The target was the CHHC U11-48K-type domain-containing protein from Drosophila.

Target sequence: MSYYEFGTCPYNPDHRIMLFRMPGHIVKCQKNYRGPPLQICKYNATHRVLDMEEHLKECTYYRNFIDSQAMQIALTMRKAPILDDGSDTNTEL

Starting binder sequence: SESDEELLDDLDDFIENLKEVNEQNDGEYQEVVDIGEEAKKSKATKKVISKLRAAIQKYGMLKEVLESIINILENL

This is the structural model for those sequences.
Amino acid sequence: MSYYEFGTCPYNPDHRIMLFRMPGHIVKCQKNYRGPPLQICKYNATHRVLDMEEHLKECTYYRNFIDSQAMQIALTMRKAPILDDGSDTNTEL
Amino acid sequence: SESDEELLDDLDDFIENLKEVNEQNDGEYQEVVDIGEEAKKSKATKKVISKLRAAIQKYGMLKEVLESIINILENL
């Protein structure tokens, strides 16, 4: 985690907060929030968002989760050196 | 010291974050909330920090909050 990287508070866009401190800030800031309820991201509990589907398109934690699953699957399949690309397999046949 | 008081305030806030996450997930993370409350009472014991690290492995979505708590405890 970058200690000097800043993010925008999900409850008040005027608040630019160090990412390290964001989890504590949002607890205090949400008490003044009067908008629609925010959803908590299933891949990082510090992400509070209105629309989860739109959020996941840009969520690096979701992307990392997906990439980690893909890497684990690829590592398993390397022992049966078949699947690097379906077309490679098909082309060889 | 003055920095310790700021760290303790931050600790309270991080544990409040855990409680909110737990409430929104039907109590699924109550085990972790309980570890956080234990941390407030006993501070940076090896047992508490070990429990927090195990919780990170079990509940990956809580990683950023739990790592922040561990960092605070290790600097008290």

All structures and binding outcomes here were predicted in silico, not measured.

## Variant 1: D9G

In silico, the D9G variant's affinity was on par with that of the starting design, which remained the incumbent. Glycine removed the salt bridge from D9, in binder helix 1, to target K28, and binder N71 also lost its packing against target F20. The salt bridge appeared to contribute little, as is common for solvent-exposed ion pairs.

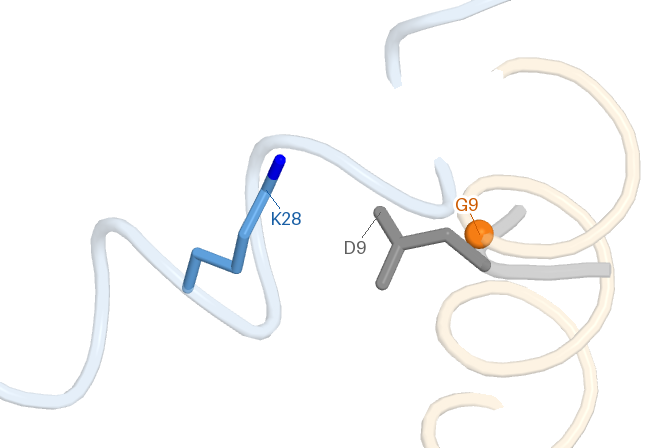
D9G beside target K28, with the old side chain in gray, the new residue in orange and the target in blue. Each close-up shows one of several predicted models, with close polar atoms joined by dashes; a bond that most other predictions lack is treated as absent in the text.

## Variant 2: N17L, M61W, S68V

With N17L, M61W and S68V in place, the binder was predicted to underperform the incumbent by a wide margin. In helix 1, N17 had hydrogen-bonded to target R48 and the P23 backbone. In helix 4, M61 had lain against target K42, Y43 and A45, while S68 had grazed target F20. The variant could not be placed reliably on the target, and no single mutation could be blamed.

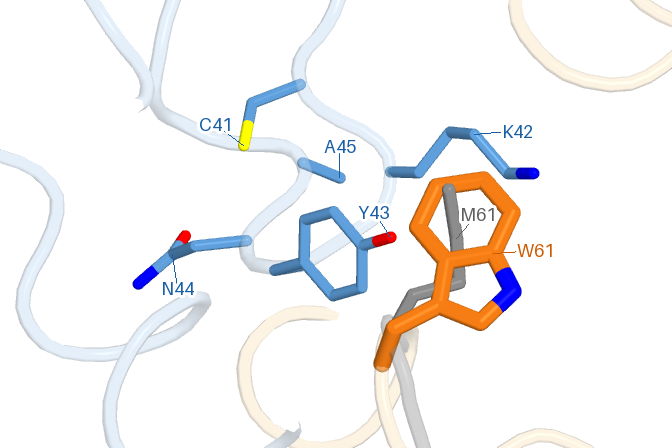
M61W with target residues C41 through A45.

## Variant 3: V21F, M61W

Introducing V21F and M61W produced a large decline in predicted binding. V21, in helix 1, had rested on target I40 and A45, and binder M61 had also touched A45. Two bulky aromatics may have crowded this loop, although there was no dependable pose to confirm it.

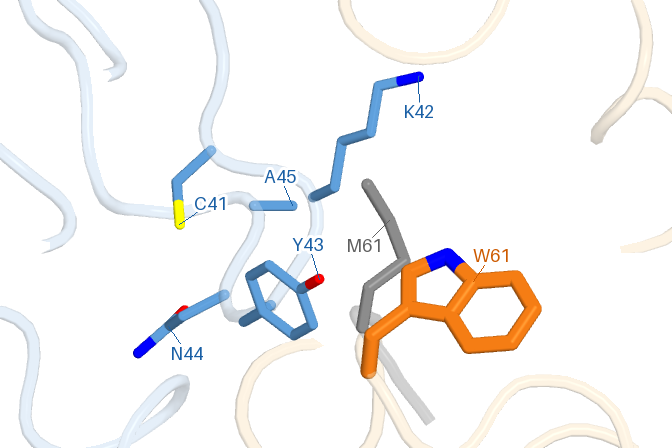
M61W, with the variant laid onto the earlier design's pose, beside target residues C41 through A45.

## Variant 4: F14H, V21A, E64K

According to the model, F14H, V21A and E64K together likely enhanced binding greatly, and the variant became the incumbent. In helix 1, H14 kept phenylalanine's packing against target P23 and G24, reached R21 and hydrogen-bonded to the F20 backbone. Histidine plausibly suited the site by combining a flat ring with polar nitrogens.

The other mutations reduced contact: A21 only brushed target I40 and A45, and K64, in helix 4, lay against target Y61 without glutamate's hydrogen bond or its N44 contact. Elsewhere, binder Q24 gained a hydrogen bond to the target I40 backbone, and M61 reached target N44. No mutation's share of the gain was isolated.

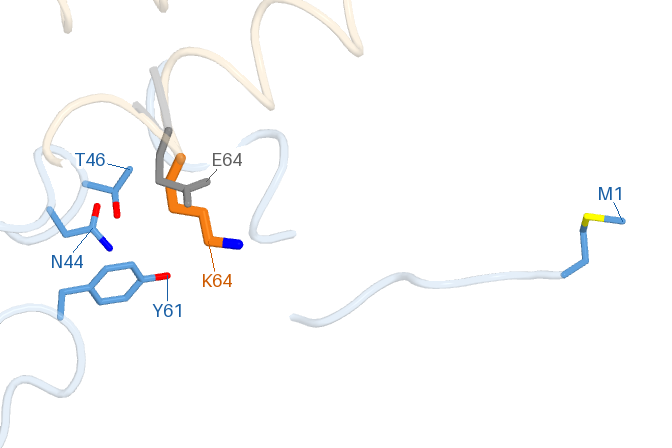
E64K with target M1, N44, T46 and Y61.

## Variant 5: M61I

The M61I variant's computed affinity fell sharply relative to the incumbent. Isoleucine preserved the backbone hydrogen bond with target A45 and the packing against K42, N44 and A45, losing only Y43. That small change did not account for so large a decline, but a β-branched side chain may have followed the loop less well than flexible methionine.

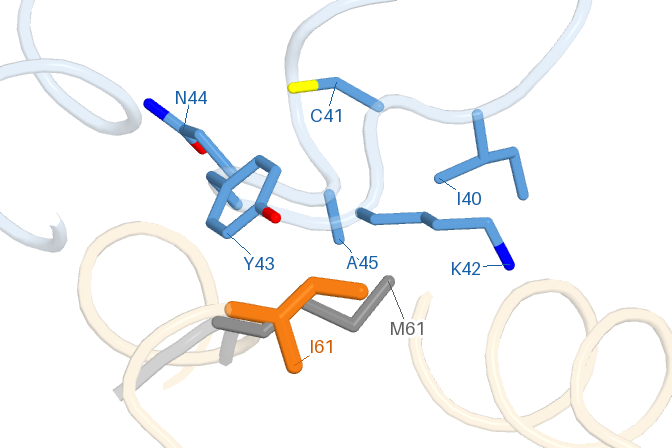
M61I against target residues I40 through A45.

## Variant 6: H14E

Carrying H14E, the binder fell far short of the incumbent in the predictions. The mutation removed the ring that had met target R21, P23 and G24 and bonded to the F20 backbone, and no reliable binding mode emerged. Despite the nearby arginine, a carboxylate was probably costly to bury, and it could not donate a hydrogen bond to a backbone carbonyl.

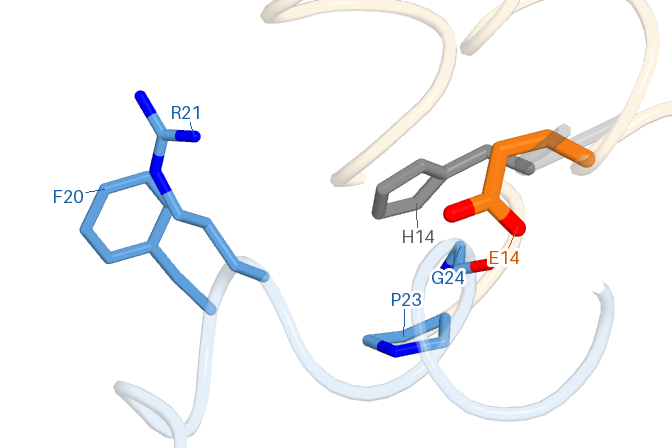
H14E with target F20, R21, P23 and G24.

## Variant 7: D13A, G36A, V65I

Combining D13A, G36A and V65I brought a steep drop in predicted binding. D13, in helix 1, had contacted target G24 and formed a salt bridge with K28. V65, in helix 4, had rested on target P23, whereas G36, in helix 2, had made no lasting target contact. With the variant's pose uncertain, damage to the interface could not be distinguished from a disturbance of the binder's fold.

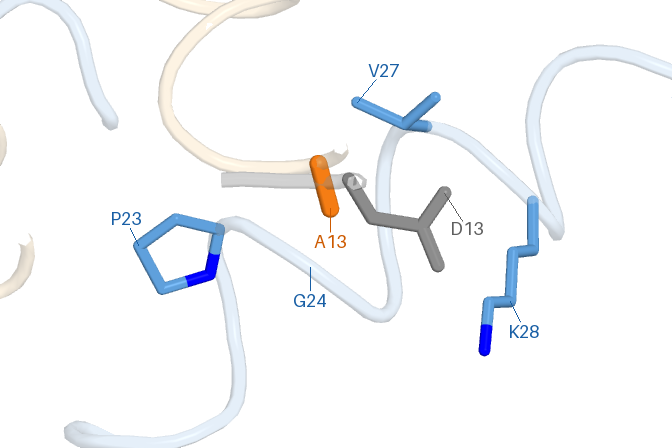
D13A with target P23, G24, V27 and K28.

## Variant 8: N71F

The model indicated that N71F likely enhanced binding, and the mutation was carried forward. Asparagine at this helix 4 position had touched only target F20, while phenylalanine also reached Y3 and Y4. A nonpolar ring presumably complemented this aromatic patch better than a small amide. Binder L7 and I72 also closed onto target F20, while the binder lost polar links from D9 to target K28, N17 to target R48 and Q24 to the target I40 backbone.

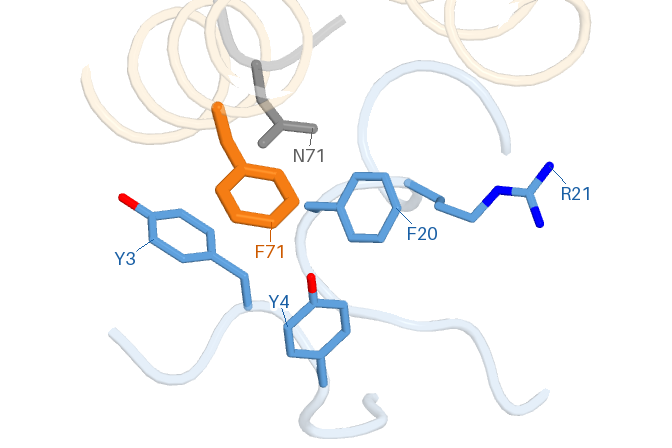
N71F with target Y3, Y4, F20 and R21.

## Variant 9: M61N

In silico, the M61N variant's affinity declined steeply relative to the incumbent. The backbone hydrogen bond with target A45 survived, but packing against K42, N44 and A45 gave way to packing against Y43 alone. Asparagine was probably too short and polar to cover the loop as methionine had.

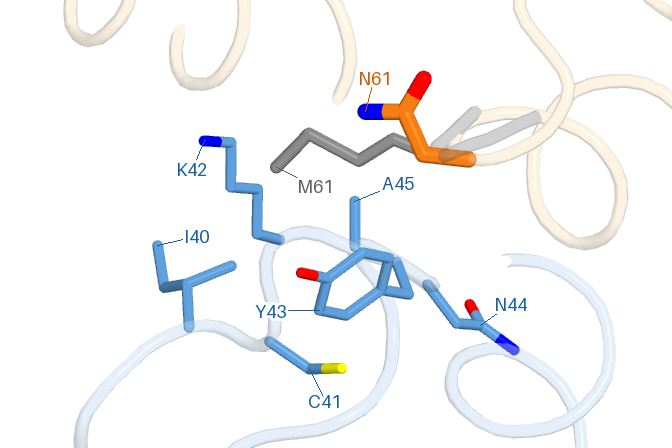
M61N against target residues I40 through A45.

## Variant 10: D10E, V65E, E67L

With D10E, V65E and E67L in place, the binder was predicted to perform far below the incumbent. D10, in helix 1, had formed a salt bridge with target R21; in helix 4, V65 had met target P23 and E67 had skimmed target Y3. Placing a charge against the nonpolar proline ring was a plausible cause, but the mutations came together and yielded no trustworthy pose.

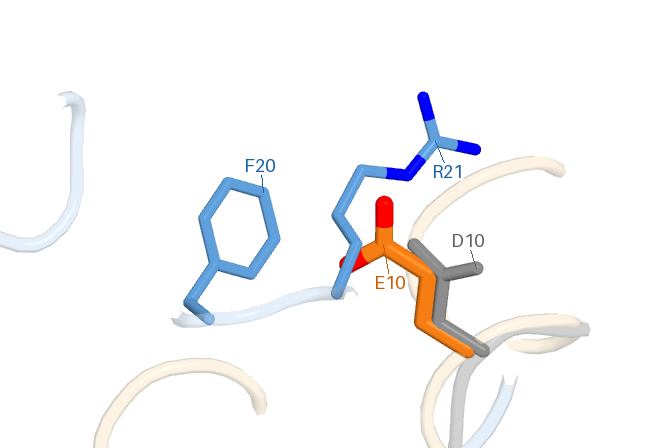
D10E, with the variant laid onto the earlier design's pose, beside target F20 and R21.

## Variant 11: D13G, K64E

Introducing D13G and K64E improved predicted binding, and this variant became the incumbent. K64 had lain against target M1, N44 and Y61, whereas the restored glutamate hydrogen-bonded to N44, T46 and Y61, whose amide and hydroxyl groups are natural partners for a carboxylate. G13 gave up the salt bridge to target K28, but binder D9 re-engaged that lysine and N17 regained its bond to target R48. The new hydrogen bonds offered a likely explanation, though neither mutation was tested alone.

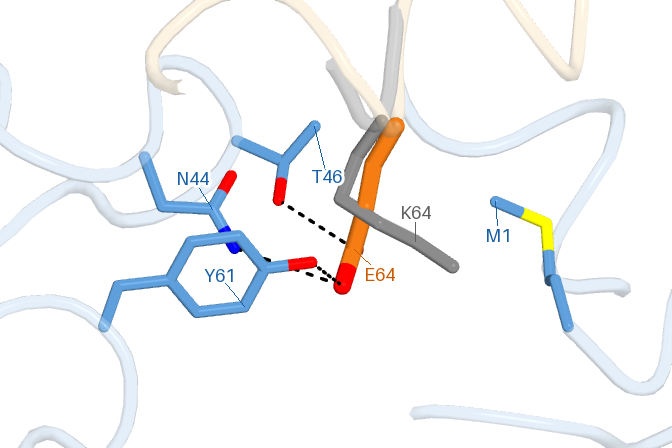
K64E with target M1, N44, T46 and Y61.

## Variant 12: N17L, E67K, F71N

By the model's estimate, N17L, E67K and F71N likely had no net effect on binding, and the incumbent was retained. L17 still met target P23 and V27 but lacked asparagine's hydrogen bonds. K67 made no persistent contact, and N71 held target Y3 and F20 but not Y4. Binder Q24 and M61 also lost some packing. The contacts did not explain why these losses, including the reversal of N71F, were tolerated.

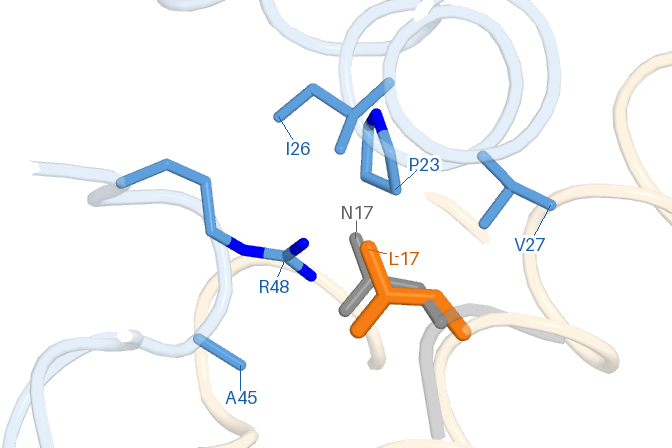
N17L with target P23, I26, V27, A45 and R48.

## Variant 13: D9W, V65N

The computed affinity of the D9W, V65N variant dropped far below the incumbent's. W9 only grazed target K28, losing the salt bridge, and N65 kept just marginal contact with target P23, A45 and T46. Binder L7, M61 and S68 lost packing against target F20, N44 and P23, respectively. Since D9G had been tolerated, suspicion fell on the polar replacement for valine, although tryptophan's bulk could also have contributed.

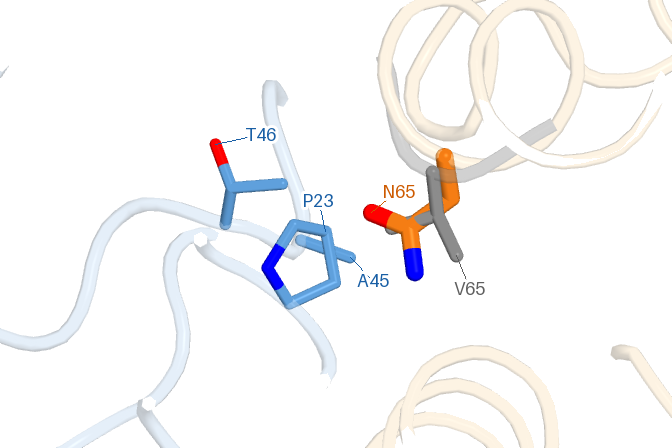
V65N with target P23, A45 and T46.

## Variant 14: M61W

With M61W alone, the binder underperformed the incumbent in the model. Tryptophan retained methionine's contacts with target K42 through A45, including the backbone hydrogen bond, while binder N17 lost its bond to target R48. The rigid indole may have covered the loop at some cost to the neighbouring fit.

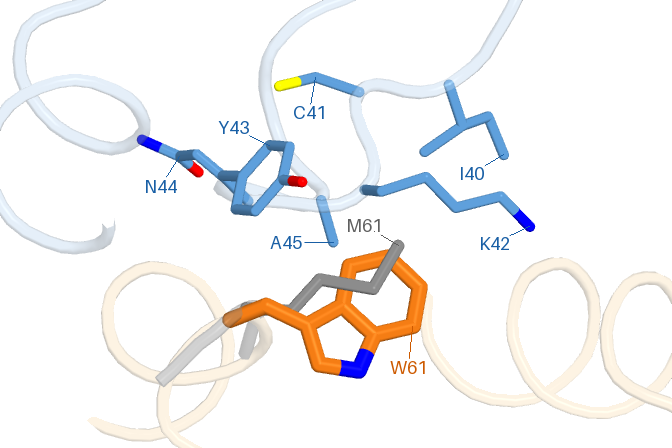
M61W against target residues I40 through A45.

## Variant 15: D10S, G13W, E20M

Adding D10S, G13W and E20M gave no clear shift in predicted binding, so the incumbent stood. Along helix 1, S10 lost the salt bridge to target R21, and M20 exchanged contact with target I40 and a salt bridge to R48 for packing against V27. W13 spread over target G24, V27, K28 and K31. The added packing may have offset the lost ion pairs.

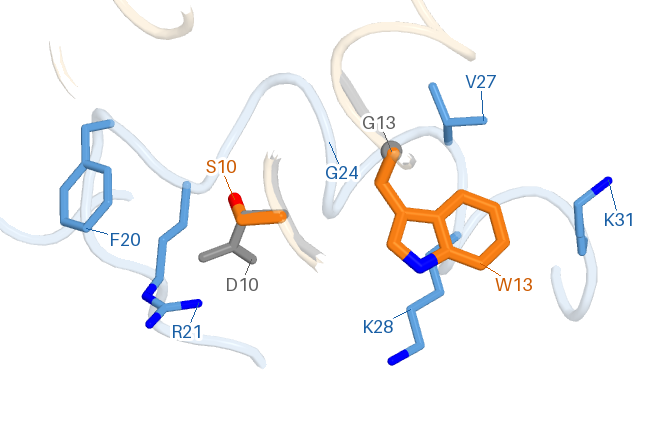
G13W and D10S with target F20, R21, G24, V27, K28 and K31.

## Variant 16: D9E, K63Q, E67Q

The model suggested that D9E, K63Q and E67Q likely left binding unchanged, and they were not carried forward. E9 lost the salt bridge to target K28, while Q63 and Q67, in helix 4, settled against target Y61 and Y3, respectively. These positions appeared to be peripheral.

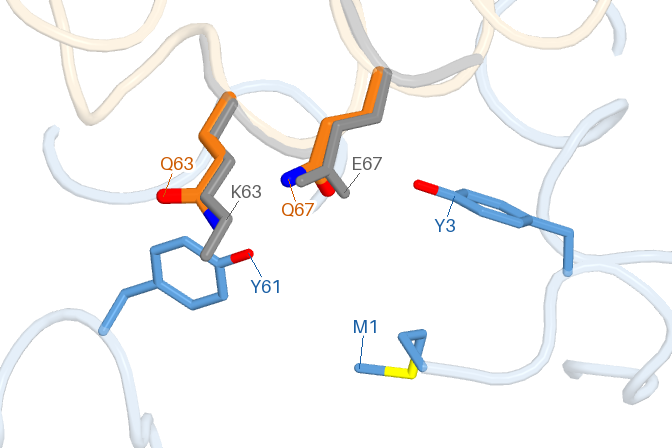
E67Q and K63Q with target M1, Y3 and Y61.

## Variant 17: G13Y, E64N, F71W

In silico, the affinity of the G13Y, E64N, F71W variant declined greatly relative to the incumbent. Y13 gained packing against target G24, V27 and K28, but N64 kept only the hydrogen bond to target Y61, and W71 lost target Y4. Salt bridges from binder E6 and D9 to target R21 and K28 also disappeared. A neutral, shorter residue at 64 may have been costly in this setting, but an earlier incumbent had tolerated lysine there, so the cause remained unresolved.

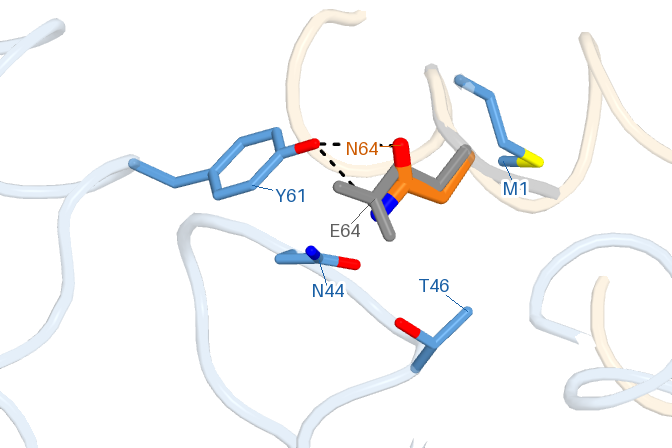
E64N with target M1, N44, T46 and Y61.

## Best design and target preferences

Variant 11 ranked best overall and was predicted to bind far better than the starting design. It differed by D13G, F14H, V21A and N71F, with position 64 returned to glutamate.

Final binder sequence: SESDEELLDDLDGHIENLKEANEQNDGEYQEVVDIGEEAKKSKATKKVISKLRAAIQKYGMLKEVLESIIFILENL

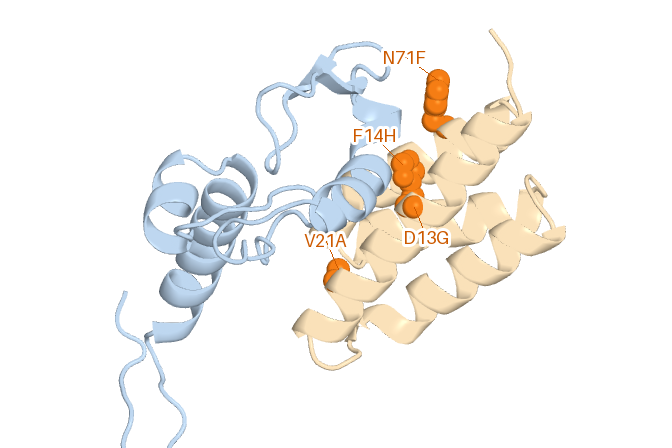
The final complex, with the target in pale blue, the binder in pale orange and side chains that differ from the start as orange spheres.

The predictions favored an interface carried by binder helices 1 and 4. Single mutations gave the firmest evidence, supporting histidine at 14 to pack near target P23 and bond to the adjacent backbone, flexible methionine at 61 along the target K42–A45 loop, and phenylalanine at 71 against target Y3, Y4 and F20, although one combination tolerated its loss. Combined mutations pointed more tentatively to glutamate at 64 for target N44, T46 and Y61, and to a compact nonpolar valine at 65 for target P23.

Binder positions 9, 10, 13, 17 and 20 accepted substitution in some backgrounds, so their individual polar contacts seemed negotiable. The predictions disfavored glutamate at 14 and β-branched, short polar or bulky aromatic residues at 61, and they ranked every combination that replaced V65 far lower.